Q: A tyrosine lies on a helical face of the target, near phenylalanines and methionines. What can a binder do with such a surface? The protein is Cilia- and flagella-associated protein 36 from Heterotrichida, possibly just one domain.

Target: MSAMDKMERAMRKIEDFYFGDEDNTGEQMFNTFAKKYSNLFTADMKVTETENKIEHTLAYQEFQHLFESKLDDLVCSEGLTVEEFFKLLQSQSKDDEDCRVFIQVLLSVSDYSSFVEMMAAFCEQNQ

Starting 66-residue minibinder: MSEEEKEKMKKLIIERAENFVEEQQGYIEILEKKGPSETSERIIKMIEKIIEQYVYPAKQGLAKLN

Backbone model:
Amino acid sequence: MSAMDKMERAMRKIEDFYFGDEDNTGEQMFNTFAKKYSNLFTADMKVTETENKIEHTLAYQEFQHLFESKLDDLVCSEGLTVEEFFKLLQSQSKDDEDCRVFIQVLLSVSDYSSFVEMMAAFCEQNQ
Amino acid sequence: MSEEEKEKMKKLIIERAENFVEEQQGYIEILEKKGPSETSERIIKMIEKIIEQYVYPAKQGLAKLN
């Protein structure tokens, strides 16, 4: 199987995972996340809406870590390293707008997660 | 950390979350303008899940503040 065939298979696995076409994979991930942070999803709006938003952002950070770990699993299951997958996908993005947007979505999710981690670390240090 | 500093940080985090959602909506628009394909429809569903299941509660809380 060529490296391009492996890349296409990995991309489809990532899409199937997030589209929810596979048996409750996205639901399982959401349920795991919700169970871990159930008190944040039931937080009282009357108490502090701004603090609730920050806690929801930090809980999203934990989901982002799970998302990146799952991405790694899906890509490696097709015989690619994440680095190889990303390089192949970048080479295709010049001619395929779906591939280009897919990369941008992955990067933007990672960038948002990094921002949230930085803010949480700063708040913890300055308590 | 002072109450002023905490409030500025919360505001920054909220603004970043709003910008993130707006960015994802922009990606959906790009894929919709390009025309339908099996791949683009799958990517749009992925983005919609990200917005609705994991970011939407923060956006709802912000709207109620205003």

A: That tyrosine, Y112, offers a ring for packing and a hydroxyl for hydrogen bonding. The binder starts with two helices against this face. All structures here, and all verdicts on whether binding rises, falls or holds, are computed rather than measured. Each trial is compared with the parent, the best design so far.

Q: The first trial makes L62I and K64H in the binder's second helix, where neither original residue steadily touches the target. What happens?

A: The pair is predicted to be neutral. Neither replacement finds a lasting contact, and the parent stays.

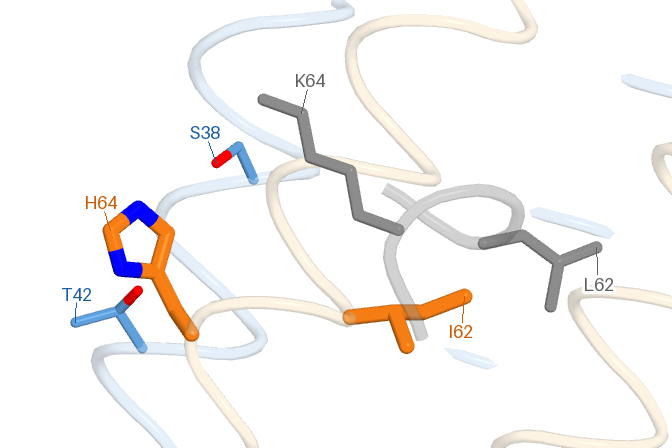
L62I and K64H near target S38 and T42, with old side chains gray, new ones orange and target residues blue. Each close-up shows one of several predicted models, with close polar atoms joined by dashes; only those that persist from model to model count as bonds in the text.

Q: What about V55W with L62D? Again, both originals lack stable target contacts.

A: Predicted affinity decreases. No reliable bound arrangement emerges, so contacts cannot explain the loss. Added bulk or charge might disturb the binder's own packing.

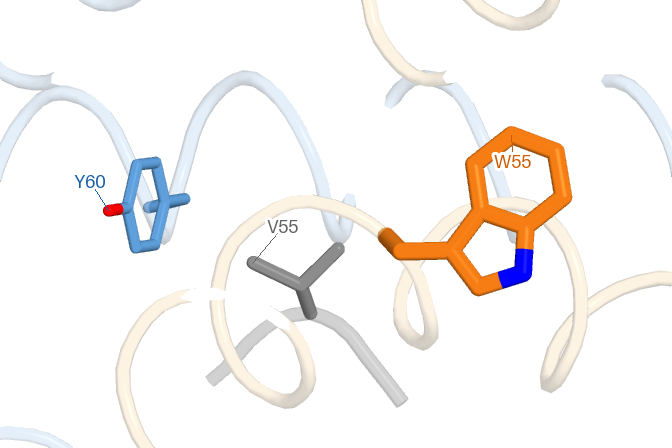
V55W laid onto the parent's pose, with target Y60.

Q: Binder T39 rests against target D98, and Q53 against target F30. What do T39R and Q53N do?

A: Computed binding goes up, and both enter the parent. R39 forms salt bridges with target E8, D96 and D98, while N53 lies against target E27. Arginine plausibly suits that acidic cluster, but neither substitution can take sole credit.

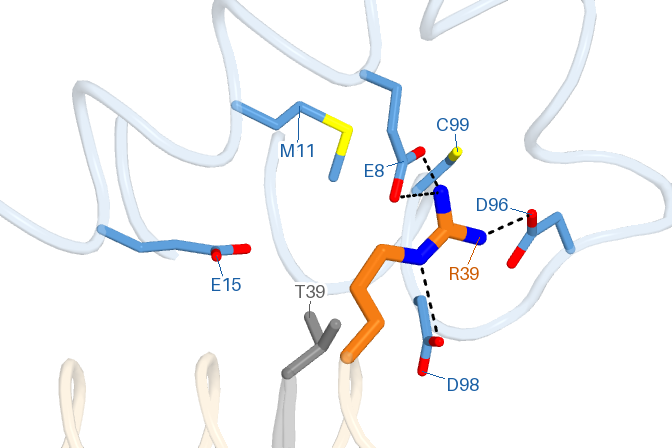
T39R with target E8, D96 and D98.

Q: R16, in the first helix, pairs with target D111 and lies against Y112 and F115. How does R16I fare?

A: It is predicted to be deleterious. The binder shifts, I16 meets target E117 instead, and binder M9 leaves target M119 and F122. A short, branched side chain may lack the reach needed here.

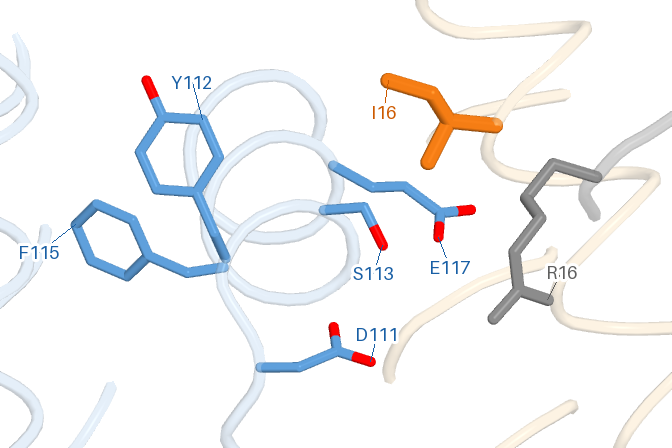
R16I with target D111, Y112, F115 and E117.

Q: And R39Y with L65I? R39 bridges the acidic cluster, and L65 touches target C123.

A: This variant is predicted to bind more weakly. The binder moves, and Y39 settles against target M7, M11, L89 and Q92, while I65 keeps C123. The ring may draw the helix out of place, though the substitutions are not separated.

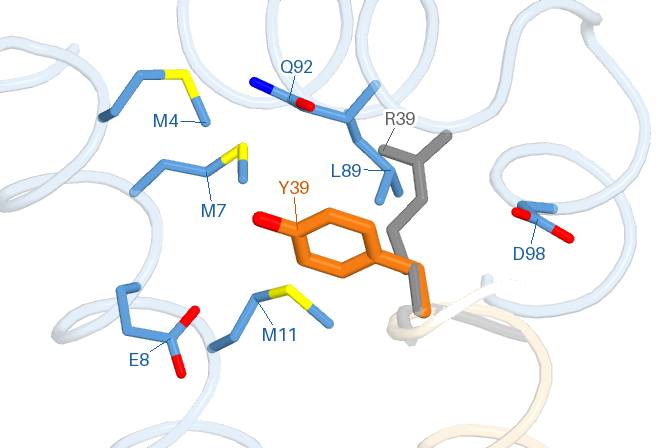
R39Y with target M7, M11, L89 and Q92.

Q: Binder S37, in the connecting loop, grazes target D98, and K45 leans on target F19. What follows from S37K and K45W?

A: Predicted affinity is far lower. The complex has no dependable predicted arrangement, leaving the cause unclear.

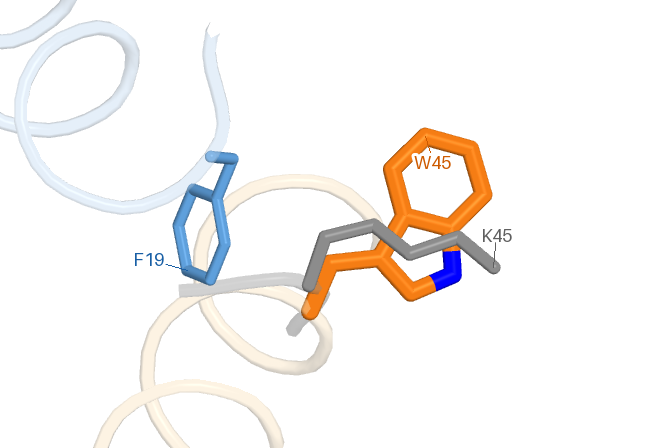
K45W with target F19.

Q: P57 sits within the second helix and touches target F30. What does P57L do?

A: It is predicted to be beneficial and is carried forward. The binder repositions, with L57 nestling among target Y37, Y112, F115, V116 and M119. Leucine probably fills this hydrophobic pocket, and it also restores the backbone NH that proline denies a helix.

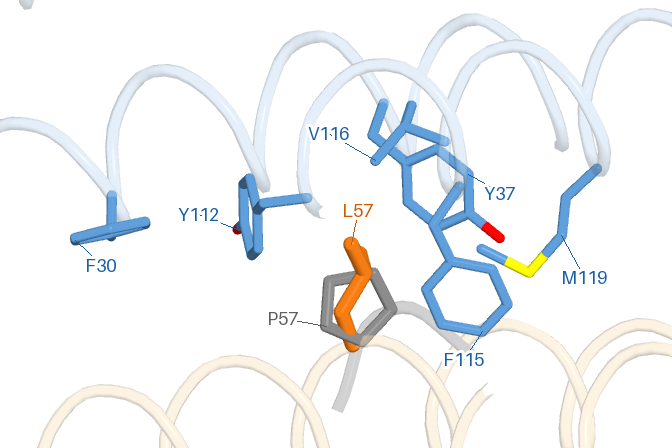
P57L with target F30, Y37, Y112, F115, V116 and M119.

Q: R39 still pairs with target E8, D96 and D98. What about R39Q?

A: It is predicted to be neutral, so R39 stays. Glutamine hydrogen-bonds to target E15 and still touches D98. The salt bridges therefore seem dispensable when another long polar residue stands in.

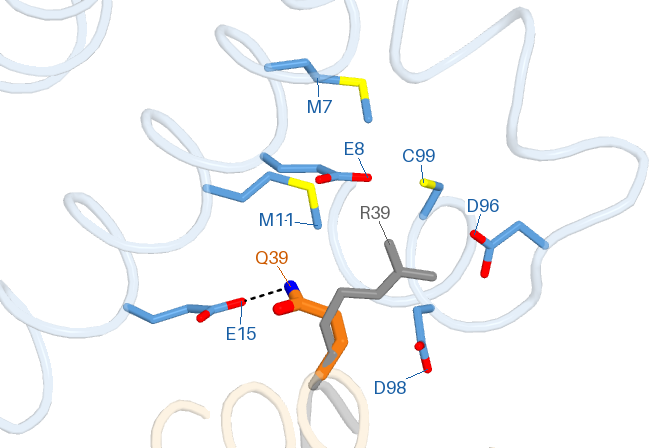
R39Q with target E8, E15, D96 and D98.

Q: Suppose R39Q comes with I43L, where the isoleucine contacts target D98 and F102?

A: Computed binding goes down. L43 keeps the same neighbors, but Q39 lacks its bond to E15, and binder I50 loses target Y18. Since R39Q alone is predicted to be neutral, the leucine's shape is the likely problem, at least in this combination.

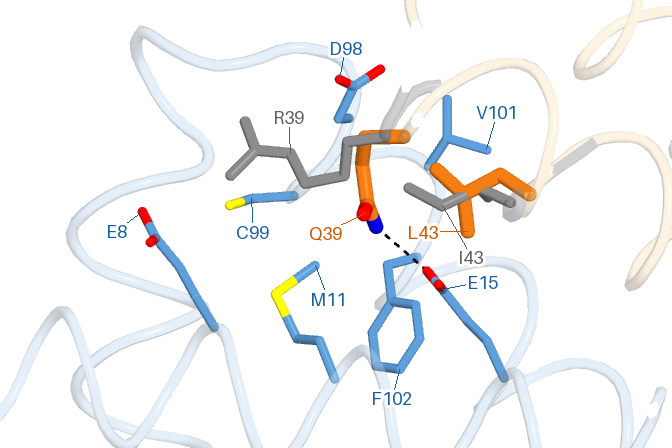
R39Q and I43L with target E15, D98 and F102.

Q: R16 now hydrogen-bonds to target S114 and touches F115, while I50 rests on target Y18. What comes of R16M and I50N?

A: Predicted affinity increases, and the parent takes both. M16 lies against target F115 and M118. N50 hydrogen-bonds to target Y18, Y112 and the backbone of V105. Methionine offers flexible hydrophobic reach and asparagine satisfies polar groups, so either or both could be responsible.

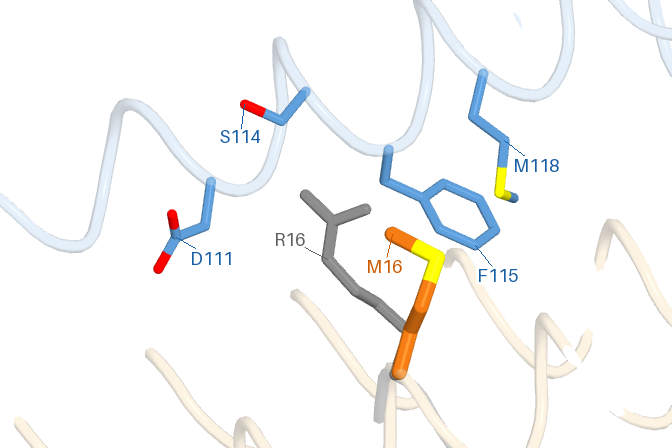
R16M with target S114, F115 and M118.

Q: Binder F20 lies across target S108 and D111. How does F20L compare?

A: Predicted affinity is lower. L20 touches target D111 and F115 but gives up S108. A broad, flat ring probably covers this stretch of helix better.

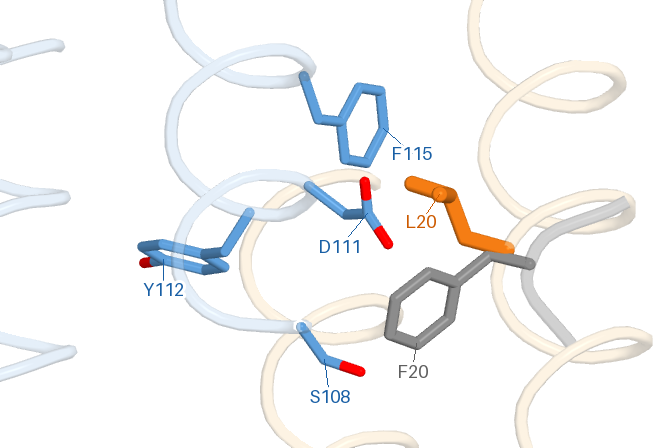
F20L with target S108, D111 and F115.

Q: Binder Q60 only brushes target S38 and F41. What about Q60I?

A: The variant is predicted to bind more tightly and becomes the parent. I60 presses against target Y37 and S38, binder G61 gains a backbone hydrogen bond to Y37, and binder Y56 reaches target F30. A hydrophobic side chain seems to extend the patch around L57.

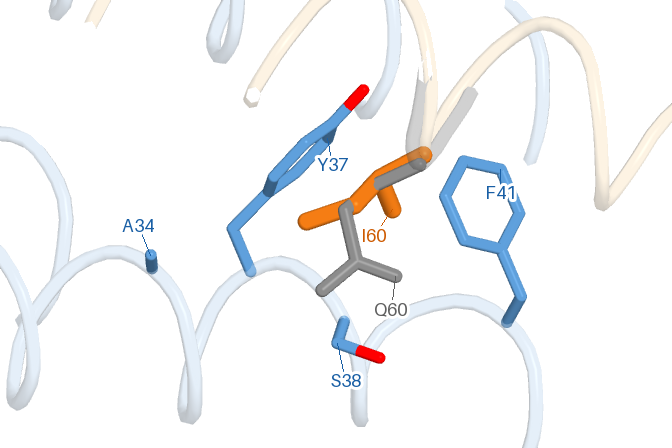
Q60I with target Y37, S38 and F41.

Q: M16 contacts target F115 and M118, and Y54 contacts target D111 and F115. What do M16W and Y54N do?

A: Computed binding goes down sharply. W16 keeps the methionine's partners, but N54 hardly reaches target Y112, and binder N50 and N53 both lose hydrogen bonds to that tyrosine. Removing the ring at 54 may unsettle the network, though tryptophan's bulk could contribute.

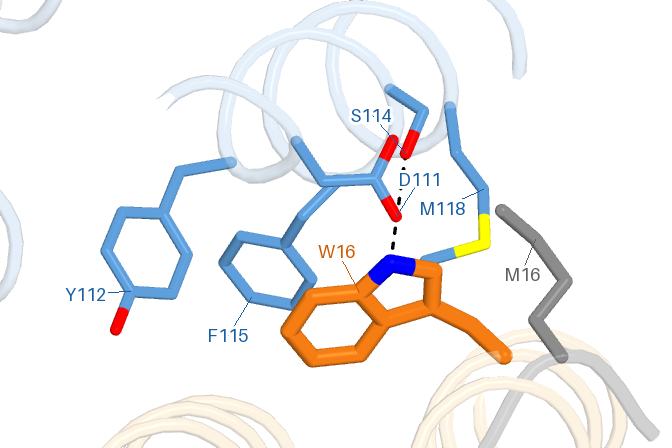
M16W with target F115 and M118.

Q: Binder R42 pairs with target E15 but sits near the like-charged R12, and A58 skims target F115. What about R42F with A58Y?

A: The pair is predicted to be strongly deleterious. F42 touches E15 without a salt bridge, Y58 still only skims F115, and binder R39 loses its charge pairing with target D98. The rings seem to add bulk with little useful packing, and their shares of the loss are unknown.

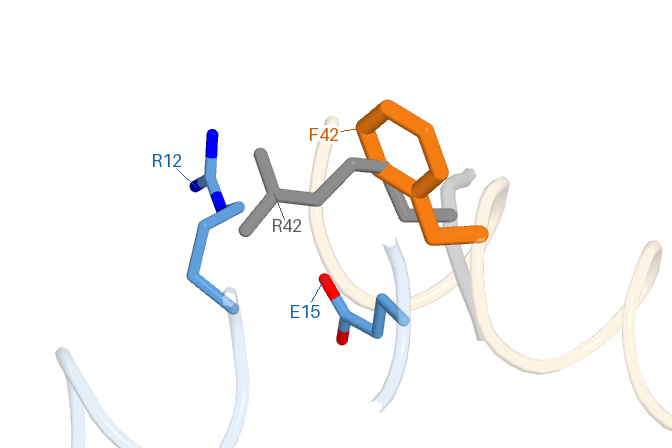
R42F with target R12 and E15.

Q: N53 now touches target F30 and hydrogen-bonds to Y112. What happens with N53D?

A: Predicted affinity decreases. D53 keeps both neighbors but loses the hydrogen bond. Aspartate is nearly the same shape, so the likely cost is a negative charge among aromatic rings, with no amide to donate a bond.

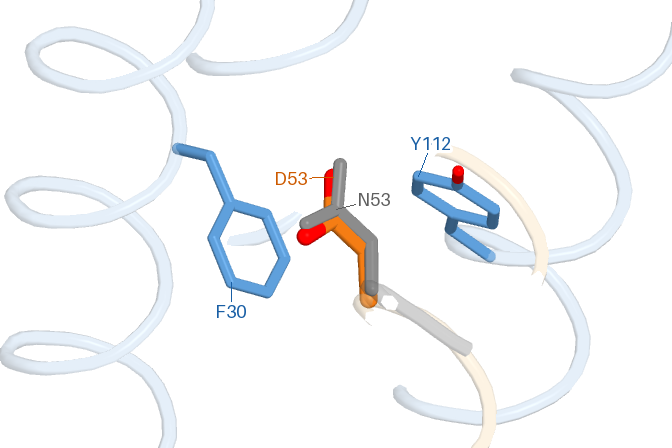
N53D with target F30 and Y112.

Q: L31 touches target E97 and V101, and K45 touches target F19. How do L31Y and K45R fare?

A: Together they are predicted to bind more weakly. Y31 hydrogen-bonds to target D98 and keeps V101, while R45 keeps F19. Farther away, binder L57 loses target V116 and M1 loses target N126. The local contacts offer no clear explanation.

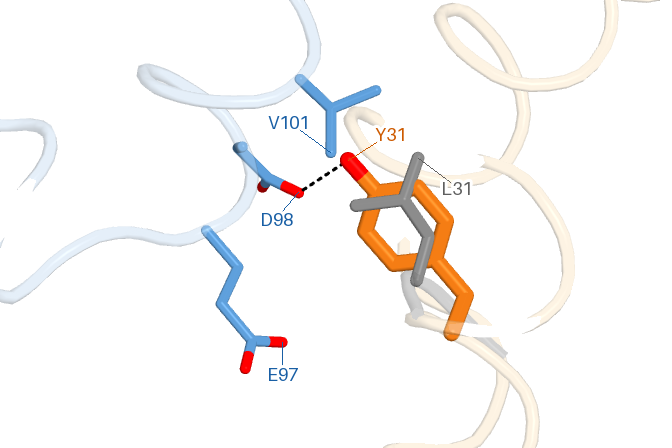
L31Y with target E97, D98 and V101.

Q: Binder Y27 covers target V101 and Q104. What does Y27S do?

A: Predicted affinity is lower. S27 retains only V101, suggesting that serine is too small to replace the ring's packing surface.

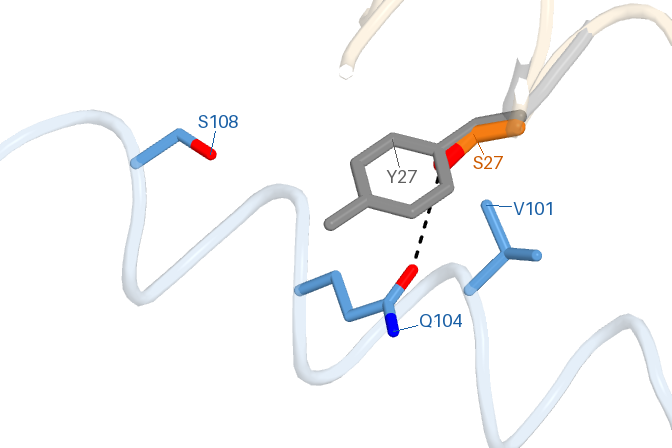
Y27S with target V101 and Q104.

Q: Binder Q24 hydrogen-bonds to target S108. What about Q24K?

A: It is predicted to be deleterious. K24 keeps that bond and adds a salt bridge to target D111, while binder G61 loses its distant bond to target Y37. The contacts do not readily explain the result, which shows that an added salt bridge need not help.

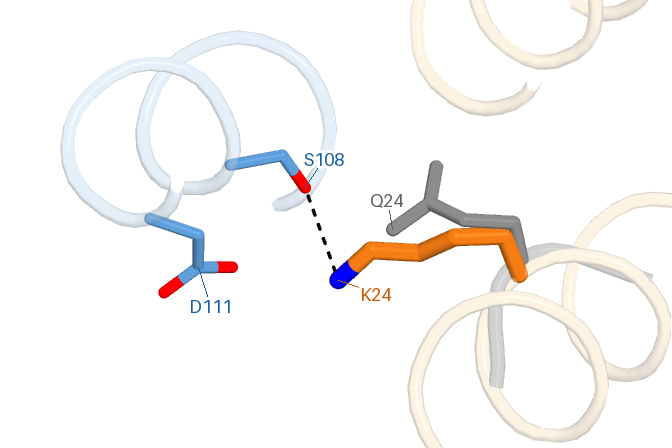
Q24K with target S108 and D111.

Q: Which design comes out best overall?

A: The one carrying R16M, T39R, I50N, Q53N, P57L and Q60I. It is predicted to bind far more tightly than the start, with a confidently modelled interface.

Its sequence: MSEEEKEKMKKLIIEMAENFVEEQQGYIEILEKKGPSERSERIIKMIEKNIENYVYLAKIGLAKLN

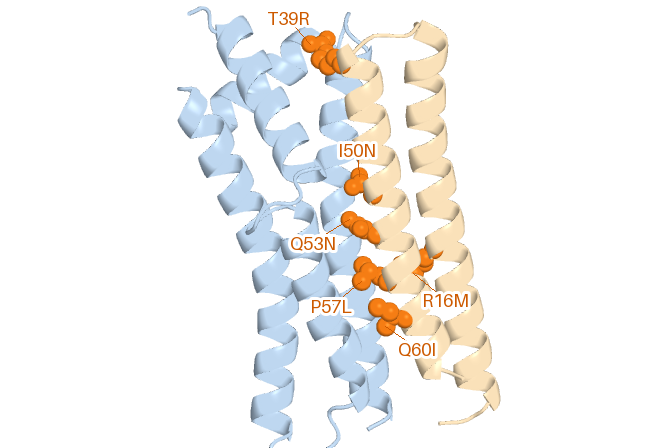
The final complex, with the target pale blue, the binder pale orange and side chains that differ from the start as orange spheres.

Q: What does this target want from a binder?

A: The predictions favor hydrophobic side chains at binder 57 and 60, leucine in the pocket formed by target Y37, Y112, F115 and V116, and isoleucine beside Y37. Each is supported by a single substitution. Around target Y112 they favor neutral amides, N50 and N53, with Y54 alongside, although the evidence for 50 and 54 comes from paired changes.

On the first helix, they favor a long, flexible residue such as methionine at 16 against target F115, aromatic rings at 20 and 27, and glutamine at 24 facing target S108. Near the target's acidic cluster, arginine or glutamine serves at binder 39, with isoleucine preferred at 43 and R42 facing target E15.

They disfavor proline at 57, isoleucine at 16, smaller residues at 20 or 27, lysine at 24 and aspartate at 53. Every trial that introduces an aromatic ring as large as phenylalanine also lowers predicted affinity, though each includes a second substitution.